# Side-chain edits in a minibinder against a fumarylacetoacetase-like protein

The target is a fumarylacetoacetase-like C-terminal domain-containing protein from Pseudomonadota.

Target sequence: MYRQDRQIHLHRLNYSDHAEETGGTVPPEPIIFAKFNSAICGPNDNVVIPRNSTKTDWEVELGVVISKPAKYVDQQNALDHVAGYCVINDVSEREFQIKRSGQWVKGKSCDTFGPTGPWLVTPDEVGDPQDLDLWLEVDGKRFQDGNTKTMVYRVEYLIHYLSQFFSLNTGDVISTGTPPGVGMGQKPEPIYLRPGQTMRLGIENLGIQTQHVVAEE

Starting minibinder sequence: MFKKGKYRVYLDIEDLPDGVKILTIRVVYDENLDDLAKQWNIFTFSSDKSDIERKIKILVRLAKAWLNR

The two are predicted to dock like this:
Amino acid sequence: MYRQDRQIHLHRLNYSDHAEETGGTVPPEPIIFAKFNSAICGPNDNVVIPRNSTKTDWEVELGVVISKPAKYVDQQNALDHVAGYCVINDVSEREFQIKRSGQWVKGKSCDTFGPTGPWLVTPDEVGDPQDLDLWLEVDGKRFQDGNTKTMVYRVEYLIHYLSQFFSLNTGDVISTGTPPGVGMGQKPEPIYLRPGQTMRLGIENLGIQTQHVVAEE
Amino acid sequence: MFKKGKYRVYLDIEDLPDGVKILTIRVVYDENLDDLAKQWNIFTFSSDKSDIERKIKILVRLAKAWLNR
């Protein structure tokens, strides 16, 4: 358990092609939420489907790790606050997230729902963080296959934006949204994870995660 | 390795093929039980000593911030 981890600031609908896939529009400001620290786990830890749930879902996301305190920072200085980038799987239980009084934290913060890593890659070796391929497969079938170039609210803006509301501290992680292809958005009907499946996901230059999906017990 | 309160902090450098290095910092609550509290891994292609030192400083900064919360 990570006892002193900062909250993860997660953004929905931050990829223009994802918004179009769902028939929605990019919101006029970033939409944010947090995962509890208890959800954060290693990049290859099992993902555990909660008891009494059937709608566990995947989301490959670019993670941004904060190097130093940021509060009221301008966009032009925002990237100075980046320690590096990593892969995040924003695992979500859609019934808990949406249908249990609309409090997203119920579906975003289940134990094991925050796989993070495998690597922190410093900015000098990432190249352009707004031009990285990212992908996710379940049992070898590719469900997500996108690029961070379609991200609407870019890394420097997100740091600037969040720092206007609260401090971002050393070690905090901002997860920047997900491309098209989450299970809830599948056609003709949603597809969700089942015990026995394996997820693999990665982002160009940031390594690969592998999670085995298991039932709570 | 160094200590901060009840935690021990380990720094490790692993050389992989093709000039790749993994720089790891681990924060361990109880080394006898191998009770890992937090870990960061920096992946790098750099072989330049000043560059490696800078990245080690990033890991130390992250670990110190975590310990001082």

All structures and effects on binding described here are computed predictions, not laboratory measurements.

## The target-facing side of helix 1

Design 1 introduces Leu62→Arg into helix 1 of the starting binder, which serves as the baseline, and is predicted to bind much more weakly. Leu62 lies in light contact with a largely nonpolar patch formed by target Val65, Ile66, Leu120, Thr170 and Gly171. With arginine there, the binder cannot be placed reliably on the target, so the new contacts are unknown. A likely explanation is that the long, charged side chain would have to shed water in a space that offers it no compensating charge. The baseline keeps Leu62.

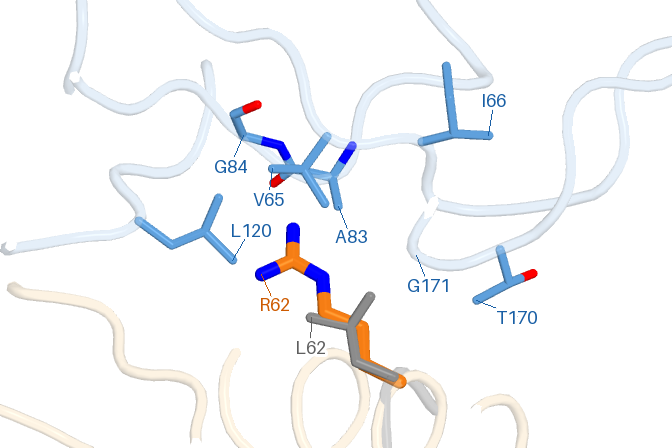
Leu62→Arg, overlaid on the baseline pose near target Val65, Ile66, Leu120 and Thr170, with the old side chain in gray, the new one in orange and target residues in blue. Each close-up shows one of several predicted models, with close polar atoms joined by dashes; the description keeps to bonds found in a majority of the models.

In design 2, the helix edit Lys55→Asn is predicted to weaken binding greatly. Binder Lys55 rests against target Thr122, hydrogen-bonds to it, and forms salt bridges with target Asp124 and Glu125. The asparagine variant yields no dependable model of the complex. Lysine combines a long hydrocarbon stem with a positive tip, and a short, neutral amide probably cannot serve this acidic stretch of the target in the same way. The edit is dropped.

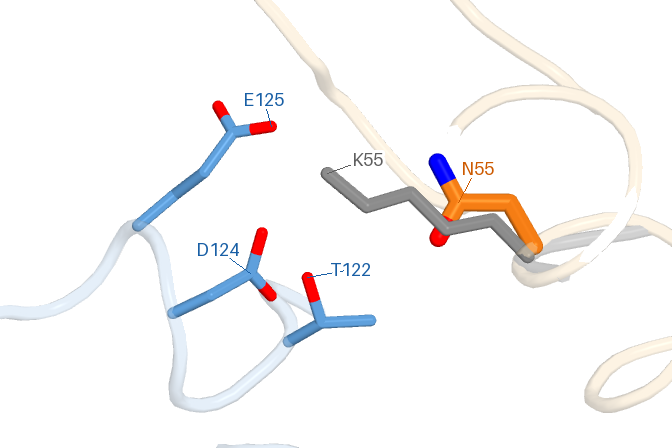
Lys55→Asn, superimposed on the baseline pose beside target Thr122, Asp124 and Glu125.

Design 3 changes the adjacent helix position, Arg54→Leu, and predicted affinity decreases sharply. In the baseline, Arg54 forms a salt bridge with target Asp124, whereas the variant's position on the target is uncertain. Binder Asp51 already puts a negative charge close to target Asp124 and Glu125, so replacing a nearby positive residue with a hydrophobic one may leave that repulsion less well offset. Arg54 is retained.

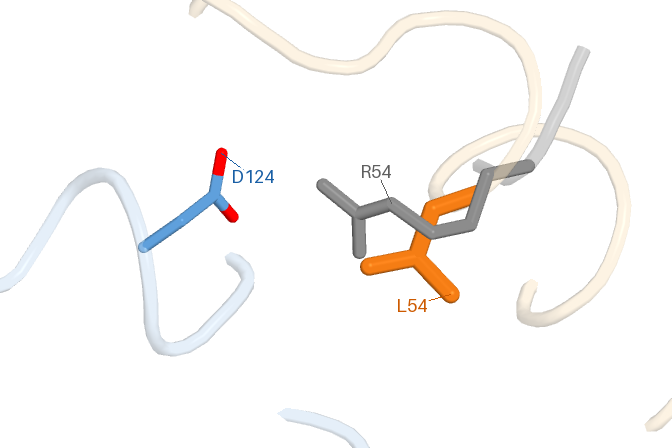
Arg54→Leu, shown with target Asp124.

## Strand 4 and the neighbouring helix

Design 4 carries Thr44→His in strand 4 and is predicted to bind far more weakly than the baseline. Thr44 hydrogen-bonds to target Glu125. Histidine does so too, and binder Phe45 gains a close contact with the same glutamate, so the contacts do not explain the loss. One possibility is that threonine's compact, β-branched shape, which suits an extended strand, matters in addition to its hydrogen bond. The baseline is unchanged.

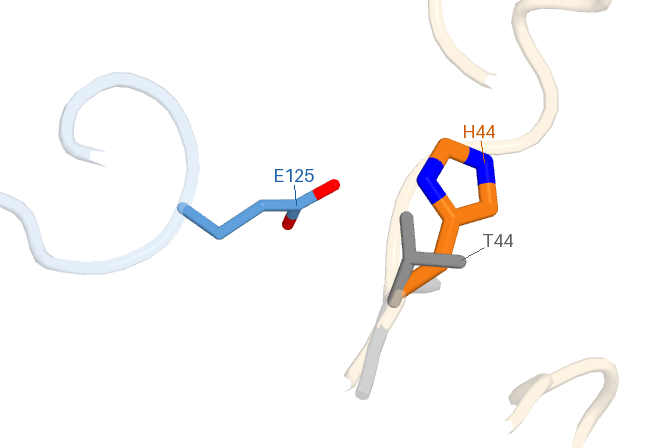
Thr44→His, shown with target Glu125.

With Thr44→Glu in design 5, predicted affinity decreases steeply. The prediction settles on no reliable arrangement of the two proteins. Where threonine offers a hydroxyl to target Glu125, glutamate brings a longer, negatively charged side chain that normally cannot donate a hydrogen bond. Charge repulsion may therefore add to the cost of losing threonine's shape, and the edit is not kept.

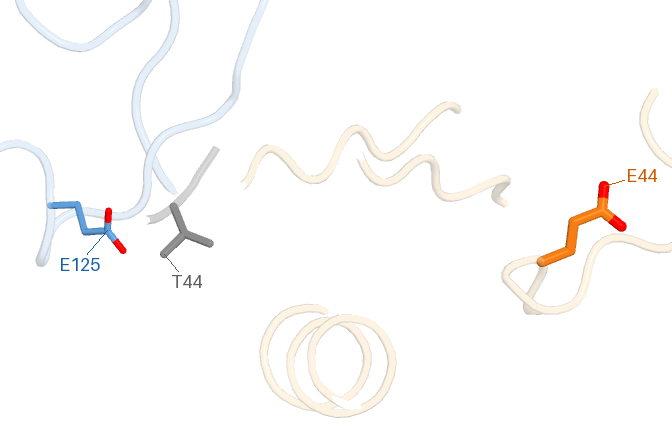
Thr44→Glu, laid over the baseline pose next to target Glu125.

Design 6 makes the edit Thr44→Tyr, which is predicted to weaken binding substantially. The tyrosine only grazes target Glu125, without threonine's hydrogen bond. The flanking binder residues are affected as well: Phe43 loses its backbone pairing with target Leu120, and the Phe45 backbone no longer hydrogen-bonds to Glu125. Elsewhere, binder Arg61 comes against target Thr170 and binder Arg69 forms a salt bridge with target Asp5, but these gains do not compensate. The bulky ring seems to disturb the seating of strand 4. Thr44 stays.

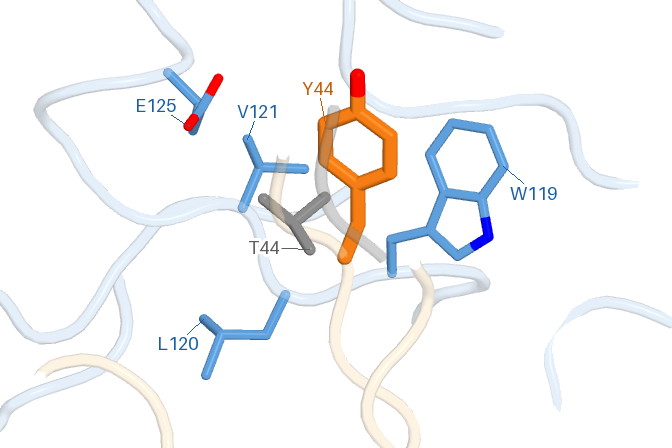
Thr44→Tyr, with the baseline binder overlaid on the new pose near target Trp119, Leu120, Val121 and Glu125.

Design 7, with Lys55→Ile in helix 1, is predicted to bind much more weakly. No trustworthy placement emerges for this variant. Isoleucine could in principle supply nonpolar contact with target Thr122, as the lysine stem does, but it cannot form salt bridges with target Asp124 and Glu125. Since polar asparagine and nonpolar isoleucine fare alike, the missing property is probably lysine's positive charge, together with its reach. The baseline retains Lys55.

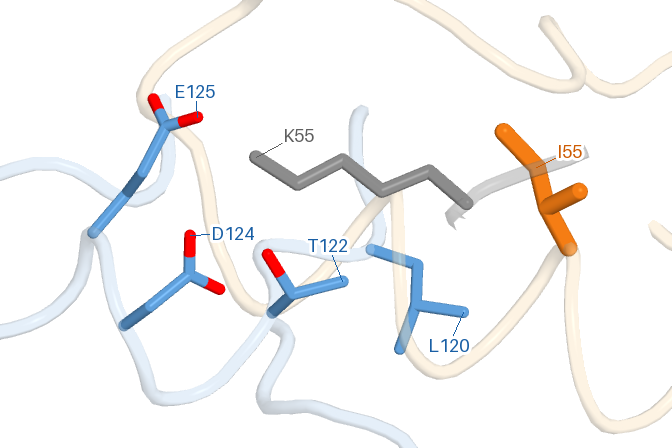
Lys55→Ile, superimposed on the baseline pose with target Leu120, Thr122, Asp124 and Glu125.

Design 8 carries Ile42→Leu in strand 4 and is predicted to bind more tightly. Ile42 sits snugly against target Leu120 and Thr122, while leucine touches them only lightly. Binder Asn41 gains contact with target Trp119, and binder Lys55 loses its hydrogen bond to Thr122. These changes offer no clear account of the gain. Leucine has the same size and hydrophobic character as isoleucine but branches farther from the backbone, which may let the surrounding residues settle more comfortably. This design becomes the baseline.

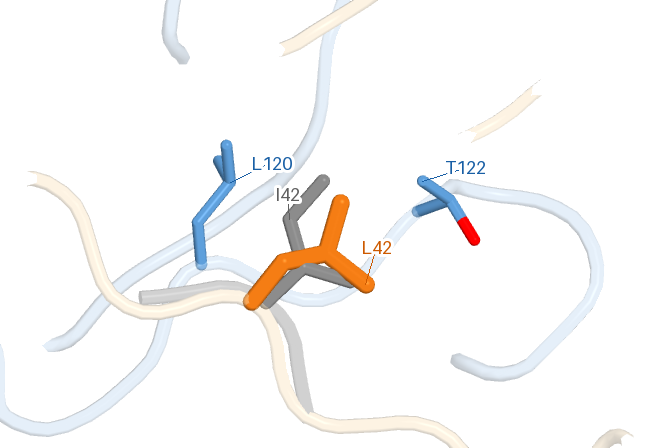
Ile42→Leu, shown with target Leu120 and Thr122.

Design 9 adds Thr44→Asn to the Leu42 baseline, and predicted affinity decreases by a large margin. Asparagine is chemically able to replace threonine's hydrogen bond to target Glu125, yet the variant has no well-defined position on the target. Histidine, glutamate, tyrosine and asparagine differ widely in chemistry, but all are larger than threonine and lack its β-branch. Their shared outcome suggests that this site depends on a small, strand-favoring side chain. The edit is discarded.

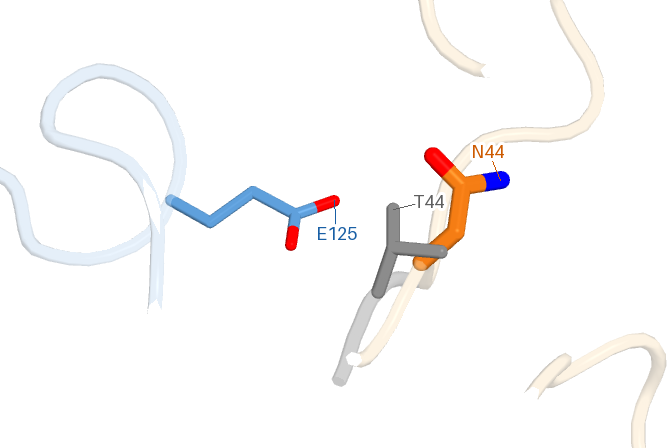
Thr44→Asn, shown with target Glu125.

## Strands 3 and 4

In design 10, Ala37→Arg in strand 4 leaves predicted affinity about the same. Neither residue makes a persistent contact with the target, although contacts shift along the strand. Binder Lys38 loses its salt bridge to target Asp5, and binder Asn41 loses both its contact with target Trp119 and its backbone pairing with target Leu120. In exchange, binder Leu42 presses against Leu120, Thr44 hydrogen-bonds to the Leu120 backbone, and Phe45 meets Trp119. The gains and losses may roughly cancel, and the edit is not carried forward.

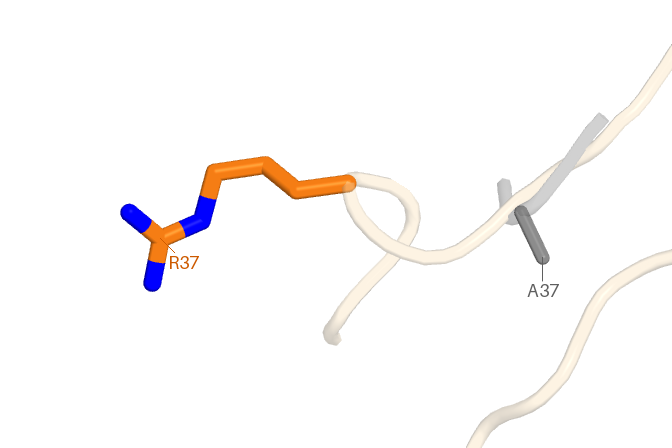
Ala37→Arg, with the baseline binder overlaid on the new pose and no target residue near enough to be drawn.

Design 11 places Tyr29→Pro in strand 3 and is predicted to bind about as tightly as the baseline. Position 29 has no lasting contact with the target before or after the edit. Binder Lys38 and Asn41 lose the same interactions as in design 10, while binder Thr44 bonds to the backbone of target Leu120 and binder Phe45 lies against target Trp119 and Val121. Proline often disrupts strands because it lacks a backbone amide hydrogen, but this position appears to tolerate it. The baseline keeps Tyr29.

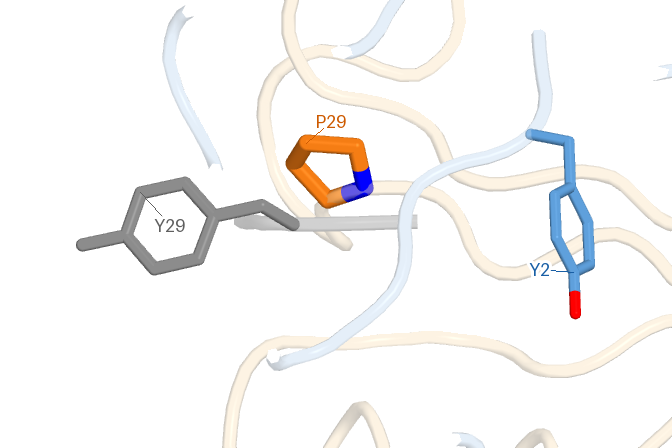
Tyr29→Pro, shown with target Tyr2.

## Helix 1 and the loop leading into it

In design 12, the loop edit Phe45→Lys is predicted to strengthen binding. Both residues hydrogen-bond to target Glu125 through the backbone, and the lysine forms no salt bridge. Elsewhere, binder Phe43 gains contact with target Val121 and binder Arg69 with target Arg3, while binder Asn41 gives up its contact with target Trp119. A positive, water-compatible side chain may suit the surroundings of target Asp124 and Glu125 better than an aromatic ring does, even without direct pairing. The added Phe43 contact could also contribute. The baseline now carries Ile42→Leu + Phe45→Lys.

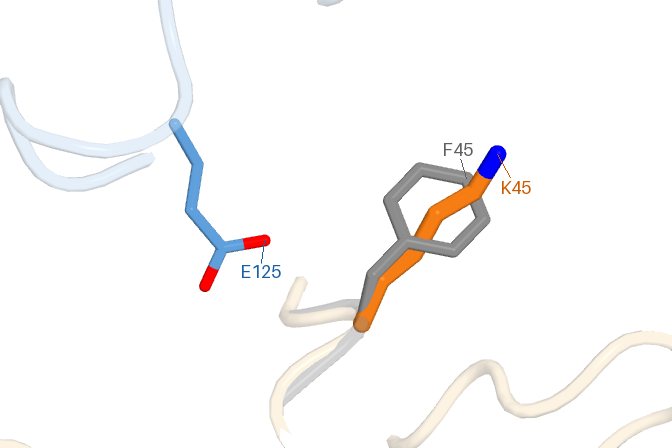
Phe45→Lys, shown with target Glu125.

Design 13 introduces Ile58→Leu in helix 1, with essentially no change in predicted affinity. Ile58 brushes target Ala83 and Thr122. Leucine fits more closely against Ala83, but binder Arg69 loses its contact with target Arg3. Either hydrophobic isomer appears adequate here, and the closer local fit brings no net advantage. Ile58 remains in the baseline.

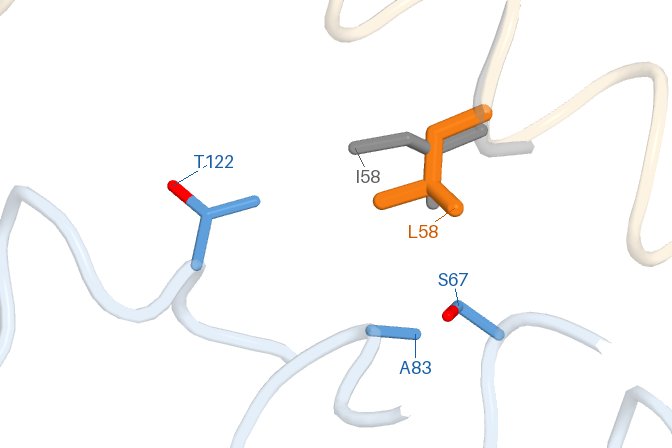
Ile58→Leu, shown with target Ser67, Ala83 and Thr122.

Design 14, bearing Arg54→Lys, is predicted to bind about as well as the baseline. The arginine's salt bridge to target Asp124 disappears and the lysine finds no stable partner, although binder Lys55 regains its hydrogen bond to target Thr122. Set beside the large loss with leucine in design 3, made on an earlier baseline, this suggests that a positive, hydrophilic residue at position 54 matters more than the particular salt bridge. The edit is not adopted.

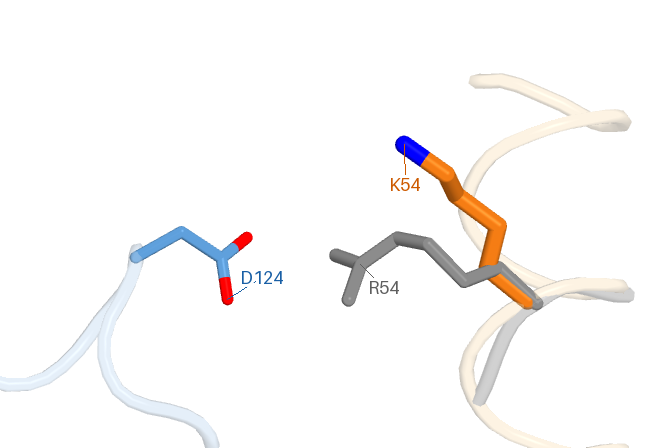
Arg54→Lys, shown with target Asp124.

Design 15 makes the loop edit Ser46→Pro, which is predicted to weaken binding severely. Ser46 has only a glancing contact with target Glu125, and the proline variant cannot be positioned with any confidence. So slight a contact is unlikely to explain the effect. More plausibly, proline's restricted backbone distorts the segment that presents binder Thr44 and Lys45 to Glu125. Ser46 is kept.

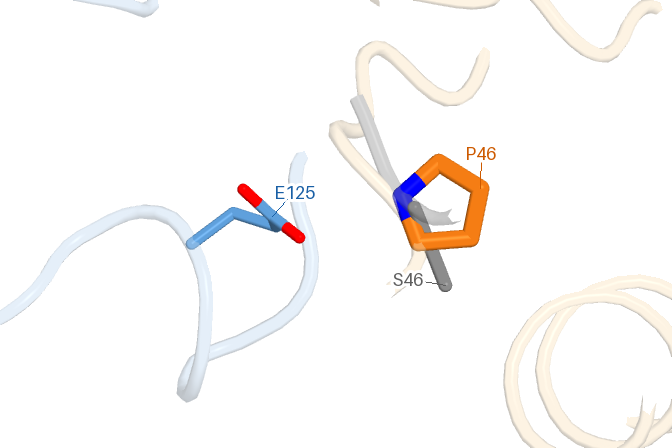
Ser46→Pro, shown with target Glu125.

With Trp66→Tyr in helix 1, design 16 shows little change in predicted affinity. Tryptophan makes marginal contact with target Asp5, and tyrosine makes similarly marginal contact with target Arg3. The position seems peripheral enough for either aromatic side chain to serve. The baseline retains Trp66.

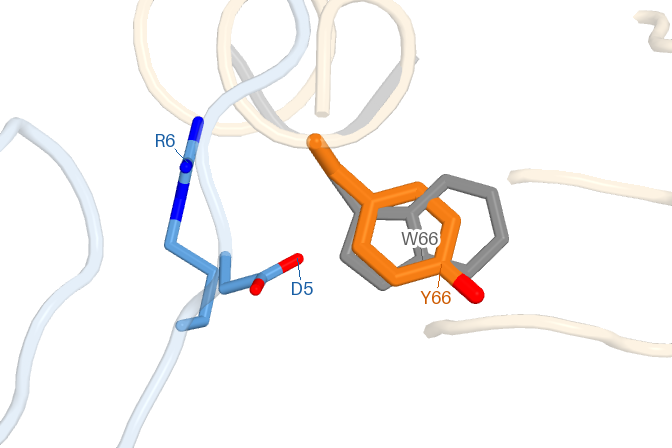
Trp66→Tyr, shown with target Asp5 and Arg6.

## The interface as a whole

The best binder overall is design 12, which carries Ile42→Leu + Phe45→Lys. It is predicted to bind much more tightly than the starting binder, and its interface is modelled with confidence.

Final minibinder sequence: MFKKGKYRVYLDIEDLPDGVKILTIRVVYDENLDDLAKQWNLFTKSSDKSDIERKIKILVRLAKAWLNR

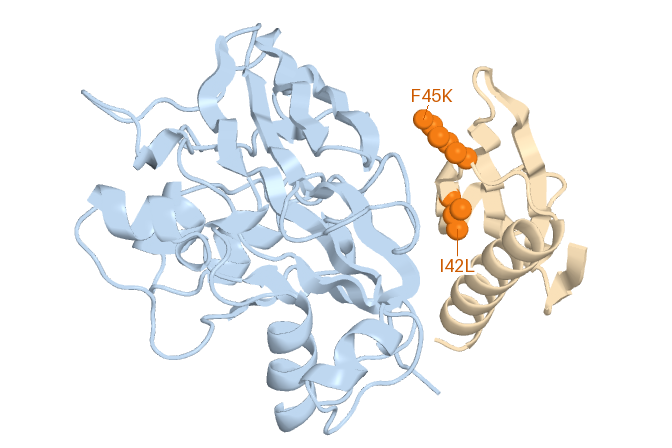
The whole final complex, with the target in pale blue, the binder in pale orange and the side chains from Ile42→Leu + Phe45→Lys as orange spheres.

The predictions favor a binder that lays a strand along target Trp119 to Thr122. Binder Asn41 and Phe43 pair with the backbone of target Leu120, and Phe43 also covers target Trp119 and Val121, joined at Trp119 by binder Ile22. Leucine is preferred to isoleucine at binder position 42, beside Leu120. Position 44 favors compact threonine, hydrogen-bonded to target Glu125, over every replacement tried.

Around target Asp124 and Glu125, the predictions favor positive charge. Binder Lys55 bridges directly to these acids, position 54 accepts arginine or lysine, and lysine is preferred to phenylalanine at position 45. Farther along the helix, they favor isoleucine or leucine at position 58 and leucine at position 62. Binder Arg61, Ala65 and Arg69 complete the interface at target Ser67, Thr170 and Arg3, respectively, although no edit tests their contribution.

The edits at binder positions 29, 37 and 66 make little predicted difference. The changes the predictions disfavor are neutral residues at positions 54 and 55, larger side chains at position 44, arginine against the nonpolar patch at position 62, and proline in the loop at position 46.